The target is a bacterial DUF2116 family Zn-ribbon domain-containing protein.

Target sequence: MKGCLECGRELLGRCDKKYCSDGCRNSYNNRVHREEMEESRLINRILNNNRKILKGLIIAGRRSSTLLELSEKGFNFRYSTSFEMKKNRKVVIYCYNYSYIIGSKGIVYVAQKII

Starting nanobody, numbered sequentially: QVQLQESGGGLVQAGGSLRLSCAASGSGFTLVLMGWYRQAPGKEREQVAGILVVGSTKYADSVKGRFTISRDNDTVYLQMNSLKPEDTAVYYCAALYLTLDEPFDMDLYWGQGTQVTVSS

Co-folded model of the target and the binder:
Amino acid sequence: MKGCLECGRELLGRCDKKYCSDGCRNSYNNRVHREEMEESRLINRILNNNRKILKGLIIAGRRSSTLLELSEKGFNFRYSTSFEMKKNRKVVIYCYNYSYIIGSKGIVYVAQKII
Amino acid sequence: QVQLQESGGGLVQAGGSLRLSCAASGSGFTLVLMGWYRQAPGKEREQVAGILVVGSTKYADSVKGRFTISRDNDTVYLQMNSLKPEDTAVYYCAALYLTLDEPFDMDLYWGQGTQVTVSS
Repeated sequence: MKGCLECGRELLGRCDKKYCSDGCRNSYNNRVHREEMEESRLINRILNNNRKILKGLIIAGRRSSTLLELSEKGFNFRYSTSFEMKKNRKVVIYCYNYSYIIGSKGIVYVAQKII
Repeated sequence: QVQLQESGGGLVQAGGSLRLSCAASGSGFTLVLMGWYRQAPGKEREQVAGILVVGSTKYADSVKGRFTISRDNDTVYLQMNSLKPEDTAVYYCAALYLTLDEPFDMDLYWGQGTQVTVSS
């Protein structure tokens, strides 16, 4: 017995039916859209926070930090906007117009990308 | 610790297709990005494709339009279409992981490699 994806009521008719009404179809689709937008907002907040941390280092005249220091500032290494994988294990990671390169012993080199 | 397990290599005629997969397993790490490198005999290992957690991708110019990287959780795939003899190489899964244990480390980890051979 199949149920409506939105309200759970028994579906009658075609075996491929997913919703009991146009109202339920619209409600389901609207809810799914809202959930996707919430995820996008969370990711953008994380990326903007990372950008602020890198900007703060640059404004202070710094060219390096550490994985530990960045982590303590709330930097989230899971999210970035772009990357460049180079030869010999070098990776440049971008957060908008800022970049960082992972060095040895937990050192992180930071720079501002020139537009 | 992280383990990368590759599969899907083999022998194929030019113009053919292969799909590589690589599953990452382990605990205590933050995944930053995954990708594929390749190394032909007598050449340096080169990037083929990479993918961020958020889904952004990057490709070497030599494979653009023919190869597609995708990710499903901690498994990365490389769909290789319109294969050429020049694509013959050992293909390595690569992952960039962050550890927060002592010492803090973020490094590029490699799989064992899988051979892809494209005959003319």

All structures and outcomes here are computed rather than measured, and real binding may differ.

## Design 1: Position 50

The predicted verdict on the binder mutation Gly50Ala is reduced binding, so the starting nanobody remains the parent. In CDR2, Gly50 grazes target Phe83 and Met85. Alanine packs against Phe83 and binder Leu100 reaches target Phe77, but binder Leu33 loses target Met85, and binder Met106 loses target Leu67 and Phe77. Even a methyl group seems to shift the fit.

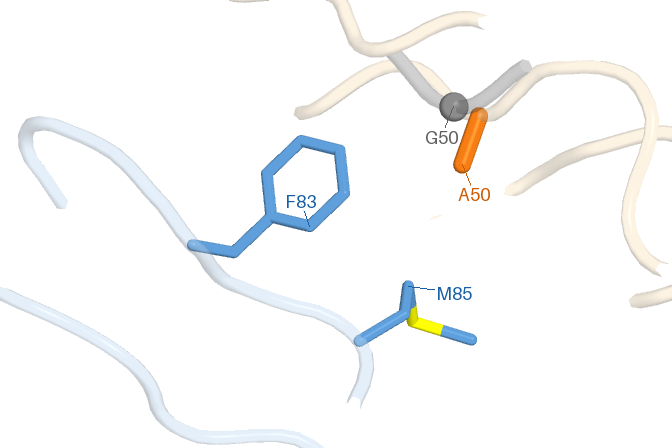
Gly50Ala beside target Phe83 and Met85, with the old side chain gray, the new orange and the target blue. Here and below, any dashes link polar atoms that lie close in one sampled model; the text counts only contacts that most of the models share.

## Design 2: Positions 31, 50, 52 and 100

Consider Leu31Phe + Gly50Leu + Leu52Gly + Leu100Gln: predicted affinity falls far below the parent's. No reliable complex emerges, so explanations rest on the parent's contacts. Glycine removes the CDR2 side chain lying against target Ser82 and Phe83, while leucine may crowd binder position 50.

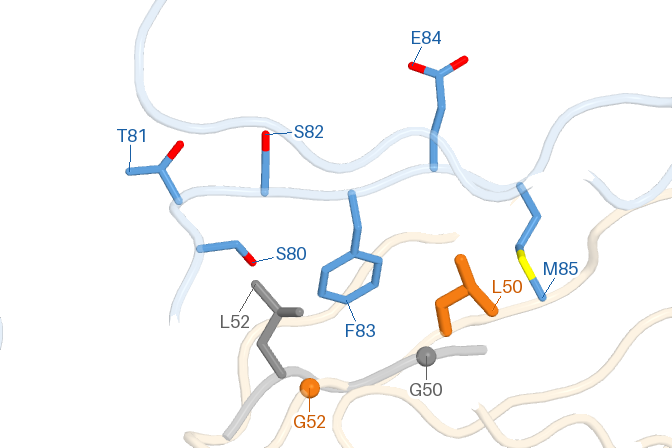
Leu52Gly and Gly50Leu along target Ser80 to Met85.

## Design 3: Positions 32 and 50

Val32Leu + Gly50Ile is expected to bind far more loosely than the parent, and its placement is uncertain. Val32 in CDR1 lightly touches target Phe77, Arg78 and Ile93. Both mutations add bulk where room may be scarce.

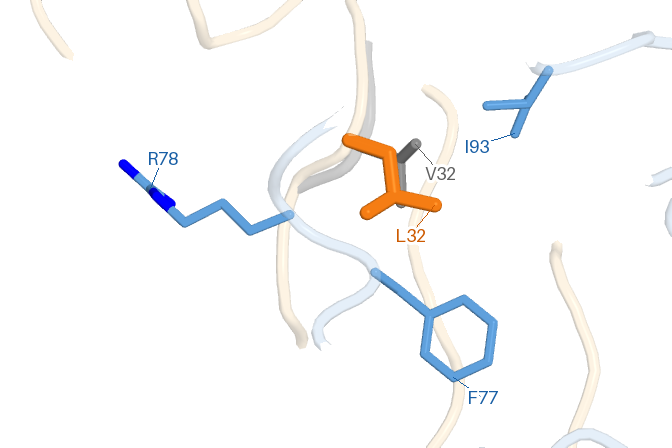
Val32Leu, overlaid on the parent's pose, near target Phe77, Arg78 and Ile93.

## Design 4: CDR2 and position 108

The Gly50Thr + Leu52Glu + Ser56Phe + Leu108Gly mutations severely compromise predicted affinity, leaving no dependable pose. Glutamate may bury a charge where binder Leu52 meets target Phe83, and glycine removes the CDR3 side chain resting on target Arg89. Added bulk at binder positions 50 and 56 could also contribute.

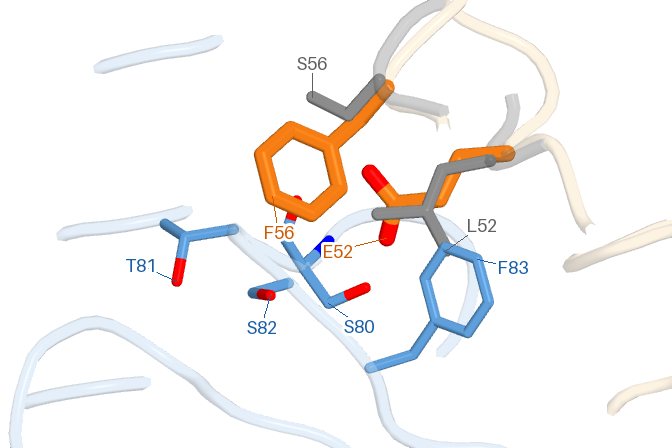
Leu52Glu and Ser56Phe, overlaid on the parent's pose, along target Ser80 to Phe83.

## Design 5: Positions 100 and 104

Variant Leu100Ile + Phe104Tyr roughly matches the parent in predicted affinity and is not kept. In CDR3, neither residue at position 100 makes steady contact. Tyrosine retains phenylalanine's packing on target Leu67 and Leu68 but loses Ser71, while binder Val53 gains target Tyr79. The added hydroxyl offers no evident advantage.

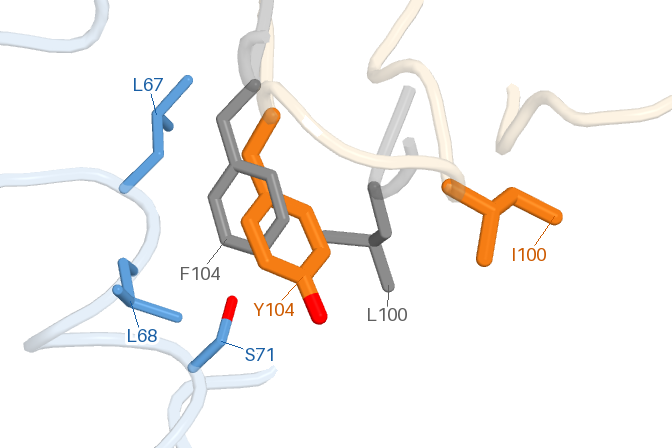
Phe104Tyr and Leu100Ile with target Leu67, Leu68 and Ser71.

## Design 6: Positions 31 and 104

The predicted verdict on Leu31Asn + Phe104Ser is greatly improved binding, and this design becomes the parent. Local contacts do not explain it: Asn31 in CDR1 only brushes target Arg78, as leucine does, and binder Ser104 keeps just target Leu67.

Elsewhere, binder Val53 gains target Tyr79, binder Ser56 hydrogen-bonds to the backbone of target Thr81, and binder Asp74 forms a salt bridge with target Arg78, although binder Leu33 loses target Met85. The nanobody may settle differently, but neither mutation can be credited alone.

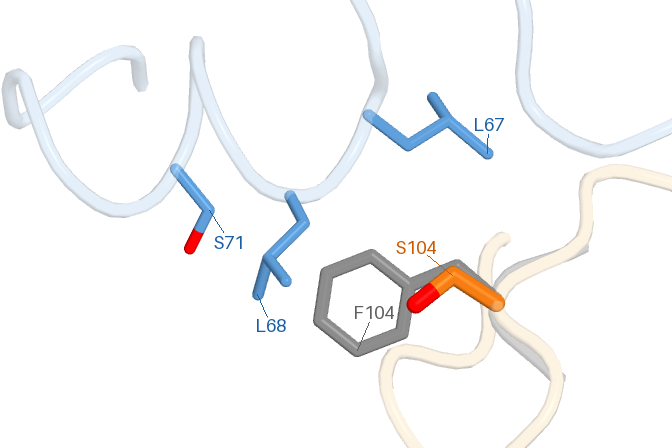
Phe104Ser beside target Leu67, Leu68 and Ser71.

## Design 7: Positions 33 and 58

Consider Leu33Met + Lys58Arg: predicted affinity is about level with the parent's, and neither mutation is retained. Met33 in CDR1 keeps target Phe83 and adds Val91. Arg58 in CDR2 packs on target Phe83 like lysine and adds a hydrogen bond to its backbone. The cost of ordering these flexible side chains may offset the new contacts.

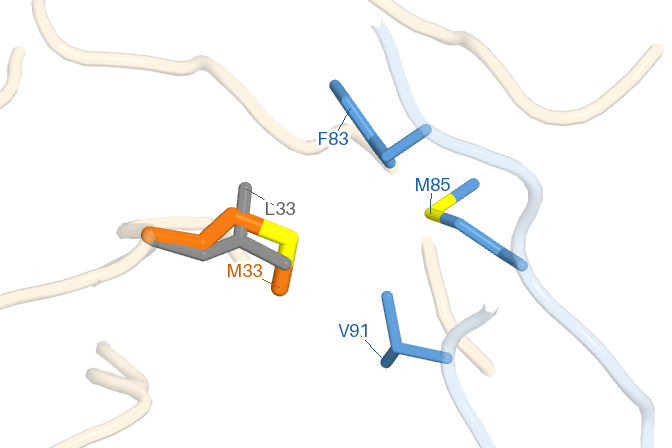
Leu33Met among target Phe83, Met85 and Val91.

## Design 8: Position 51

Ile51Tyr is expected to bind far more weakly than the parent and cannot be placed with confidence. Ile51 in CDR2 scarcely reaches target Phe83, so lost contact explains little. This position usually faces the nanobody's core, where a large ring could distort the loop.

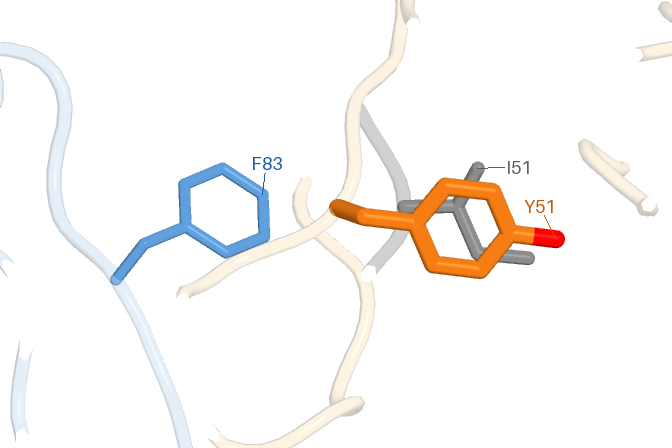
Ile51Tyr, overlaid on the parent's pose, near target Phe83.

## Design 9: Positions 32, 51, 100 and 105

The Val32Ala + Ile51Leu + Leu100Phe + Asp105Tyr mutations sharply reduce predicted affinity, and the pose is unresolved. In this parent, binder Val32 packs on target Phe77 and binder Leu100 on target Leu67 and Ser71, with binder Asp105 skimming Leu67. Alanine may leave a gap, leucine may reshape CDR2, and the new rings may crowd the target's helix.

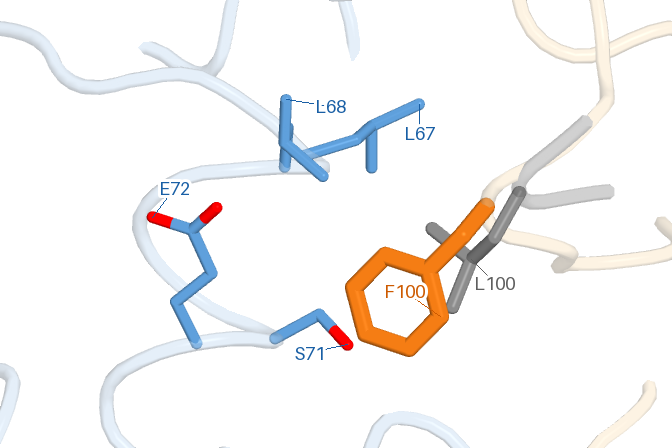
Leu100Phe, overlaid on the parent's pose, near target Leu67, Leu68, Ser71 and Glu72.

## Design 10: Position 54

Variant Val54Leu gains predicted affinity and becomes the parent. Valine in CDR2 packs only against target Tyr79, whereas the longer leucine also reaches Ile43 and Leu47 on a target helix. Covering this hydrophobic patch apparently outweighs losing the hydrogen bond from binder Ser56 to target Thr81. Because the mutation stands alone, the gain can be assigned to it.

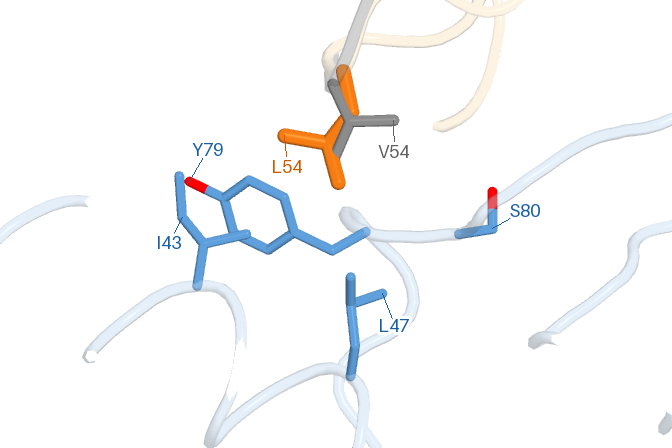
Val54Leu beside target Ile43, Leu47, Tyr79 and Ser80.

## Design 11: Positions 32 and 96

The predicted verdict on Val32Thr + Leu96Met is essentially unchanged binding, so the parent stays. Thr32 in CDR1 turns a glancing contact into a hydrogen bond to the backbone of target Phe77, and Met96 in CDR3 reaches target Ile93 as well as Val91. Binder Thr30 and Asn73 gain target Phe77 and Arg78, respectively. However, binder Leu100 and Ser104 lose their packing on the target's Leu67 helix, perhaps cancelling the benefit.

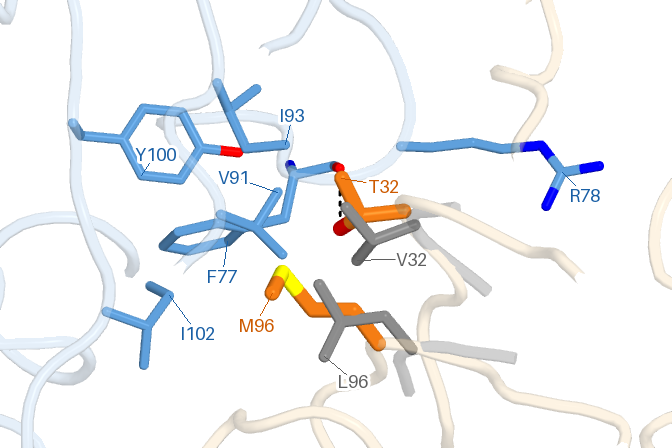
Val32Thr and Leu96Met with target Phe77, Arg78, Val91 and Ile93.

## Design 12: Positions 54 and 104

Consider Leu54Pro + Ser104Arg: predicted affinity drops far below the parent's, with no trustworthy pose. Proline probably forfeits leucine's reach to target Ile43 and Leu47 and constrains CDR2. Arginine would bring a bulky, charged group to the nonpolar target Leu67. Either could be responsible.

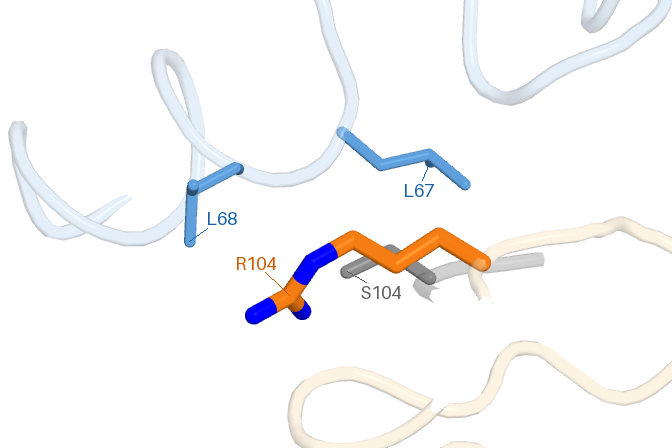
Ser104Arg, overlaid on the parent's pose, beside target Leu67 and Leu68.

## Design 13: Positions 33, 57, 104 and 105

Leu33Glu + Thr57Lys + Ser104Asp + Asp105Ser is expected to bind much more loosely than the parent, in no clear orientation. Binder Leu33 packs on target Phe83 and Val91, and binder Ser104 on target Leu67. Carboxylates there would probably shed water without finding polar partners. Binder Thr57 and Asp105 make only marginal contact, though their replacement may matter too.

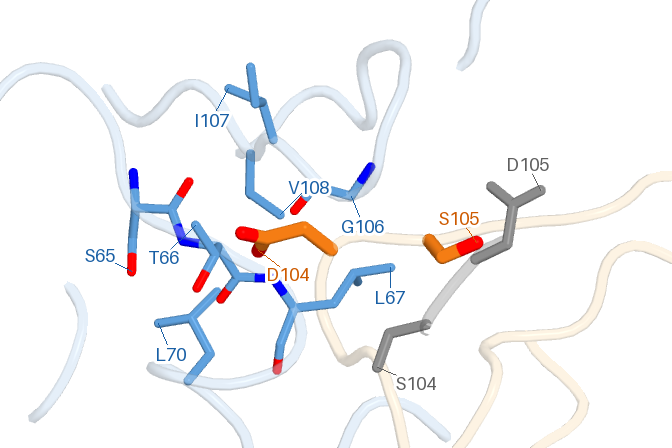
Ser104Asp and Asp105Ser, overlaid on the parent's pose, near target Thr66, Leu67 and Leu70.

## Design 14: Positions 51 and 96

The Ile51Thr + Leu96Glu mutations strongly compromise predicted affinity and yield no convincing complex. Binder Leu96 rests on target Val91, a nonpolar surface ill suited to glutamate. Threonine replaces a residue with little target contact but may weaken the support beneath CDR2.

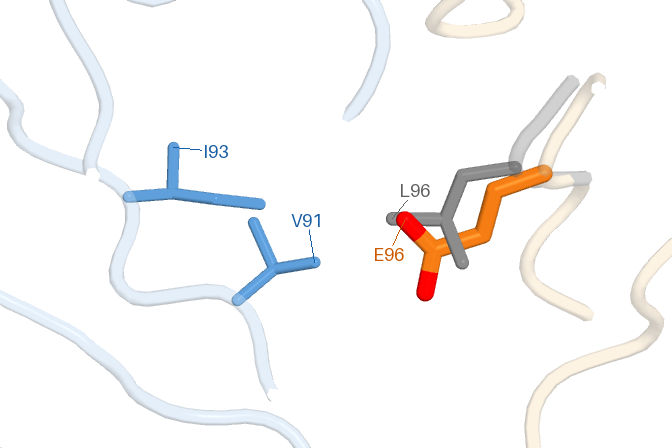
Leu96Glu, overlaid on the parent's pose, beside target Val91 and Ile93.

## Design 15: Positions 30, 100, 104 and 108

Variant Thr30Asp + Leu100Tyr + Ser104Leu + Leu108Thr is about equal to the parent in predicted affinity and is set aside. Binder Leu104 packs on target Leu67, as serine does. Binder position 30 loses target Arg78, position 100 loses target Leu67 and Ser71, and position 108 loses a faint contact with target Arg89.

Binder Asp74 also gives up its salt bridge, and binder Leu96 its packing. Binder Arg71 no longer lies near target Arg78, and relief of that repulsion may partly compensate.

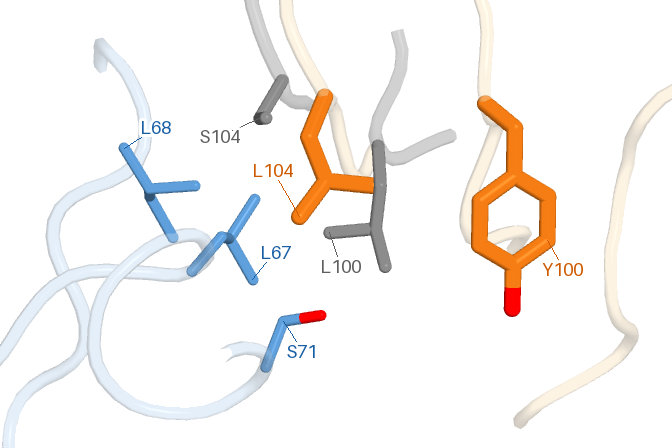
Ser104Leu and Leu100Tyr with target Leu67, Leu68 and Ser71.

## Design 16: Positions 30 and 52

The predicted verdict on Thr30Asp + Leu52Gly is greatly reduced binding, with no settled pose. Binder Thr30 packs on target Arg78, but aspartate is tolerated there in design 15. Suspicion therefore falls on removing binder Leu52, which spans target Ser80, Ser82 and Phe83.

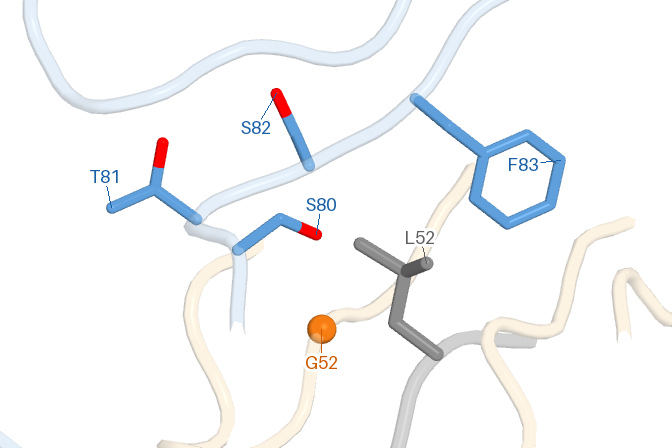
Leu52Gly along target Ser80 to Phe83.

## Design 17: Positions 30, 104, 105 and 108

Consider Thr30Ile + Ser104Leu + Asp105Thr + Leu108Thr: predicted affinity rises, and this design becomes the parent. Ile30 in CDR1 preserves packing on target Arg78. In CDR3, Leu104 adds target Leu68 to Leu67, Thr105 skims target Leu67 as aspartate does, and Thr108 makes no steady contact.

The salt bridge, the arginine repulsion and binder Leu96's packing disappear, as in design 15. That design shares Ser104Leu + Leu108Thr, so the advantage presumably involves Ile30, Thr105 or the retained Leu100.

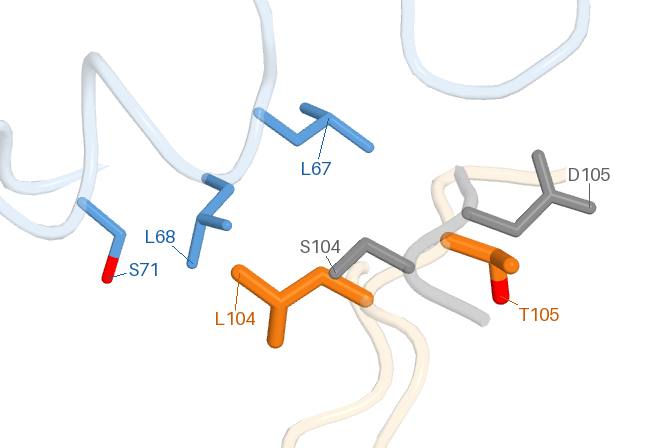
Ser104Leu and Asp105Thr with target Leu67, Leu68 and Ser71.

## Design 18: CDR2 and position 98

Leu52Ala + Ser56Leu + Lys58Tyr + Leu98Tyr is expected to bind far more weakly than the parent, and its contacts cannot be assigned. Alanine probably covers target Ser80, Ser82 and Phe83 poorly, while binder positions 56 and 58 add bulk nearby. Tyrosine may also overfill the space that binder Leu98 occupies against target Leu67 and Phe77.

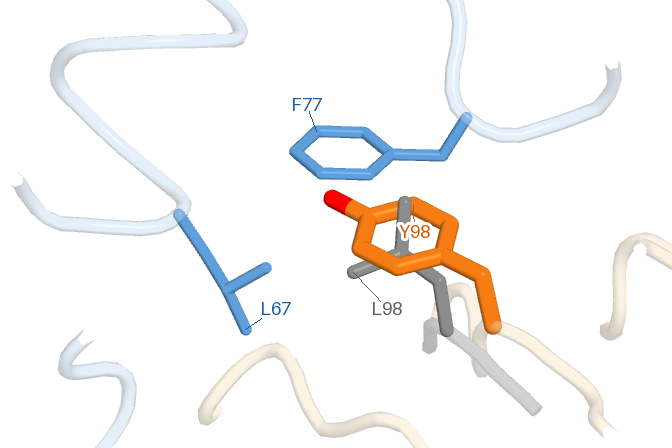
Leu98Tyr beside target Leu67 and Phe77.

## What the target asks of a binder

The best overall is design 17, predicted to bind far better than the starting nanobody, with a confidently modelled interface. It carries Thr30Ile + Leu31Asn + Val54Leu + Phe104Leu + Asp105Thr + Leu108Thr.

Final sequence: QVQLQESGGGLVQAGGSLRLSCAASGSGFINVLMGWYRQAPGKEREQVAGILVLGSTKYADSVKGRFTISRDNDTVYLQMNSLKPEDTAVYYCAALYLTLDEPLTMDTYWGQGTQVTVSS

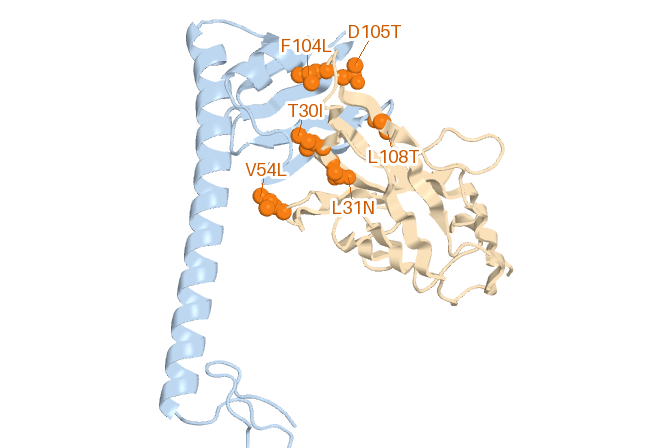
The final complex, with the target pale blue, the binder pale orange and side chains that differ from the start as orange spheres.

The predictions favor a largely aliphatic binding surface. In CDR2, Leu52 covers target Ser80, Ser82 and Phe83, Val53 meets target Arg78 and Tyr79, and Leu54 extends to target Ile43 and Leu47, the only gain traced to a single mutation. Binder Leu33 and Lys58 also pack on target Phe83 and together tolerate methionine and arginine. In CDR3, Leu98 and Met106 engage target Leu67 and Phe77. Framework Gln47 and Trp110 rest on target Met85 and Arg89, respectively.

Other binder positions appear more permissive. The best design sets Ile30 against target Arg78 and Leu104 against target Leu67 and Leu68, but threonine at 30 and serine at 104 also serve.

The predictions favor keeping binder Gly50, Ile51 and Leu52, since every design that replaces one fares worse. They also argue against charges facing nonpolar surface at binder positions 33, 52, 96 and 104, proline at 54 and tyrosine at 98, although these cautions come only from combined mutations.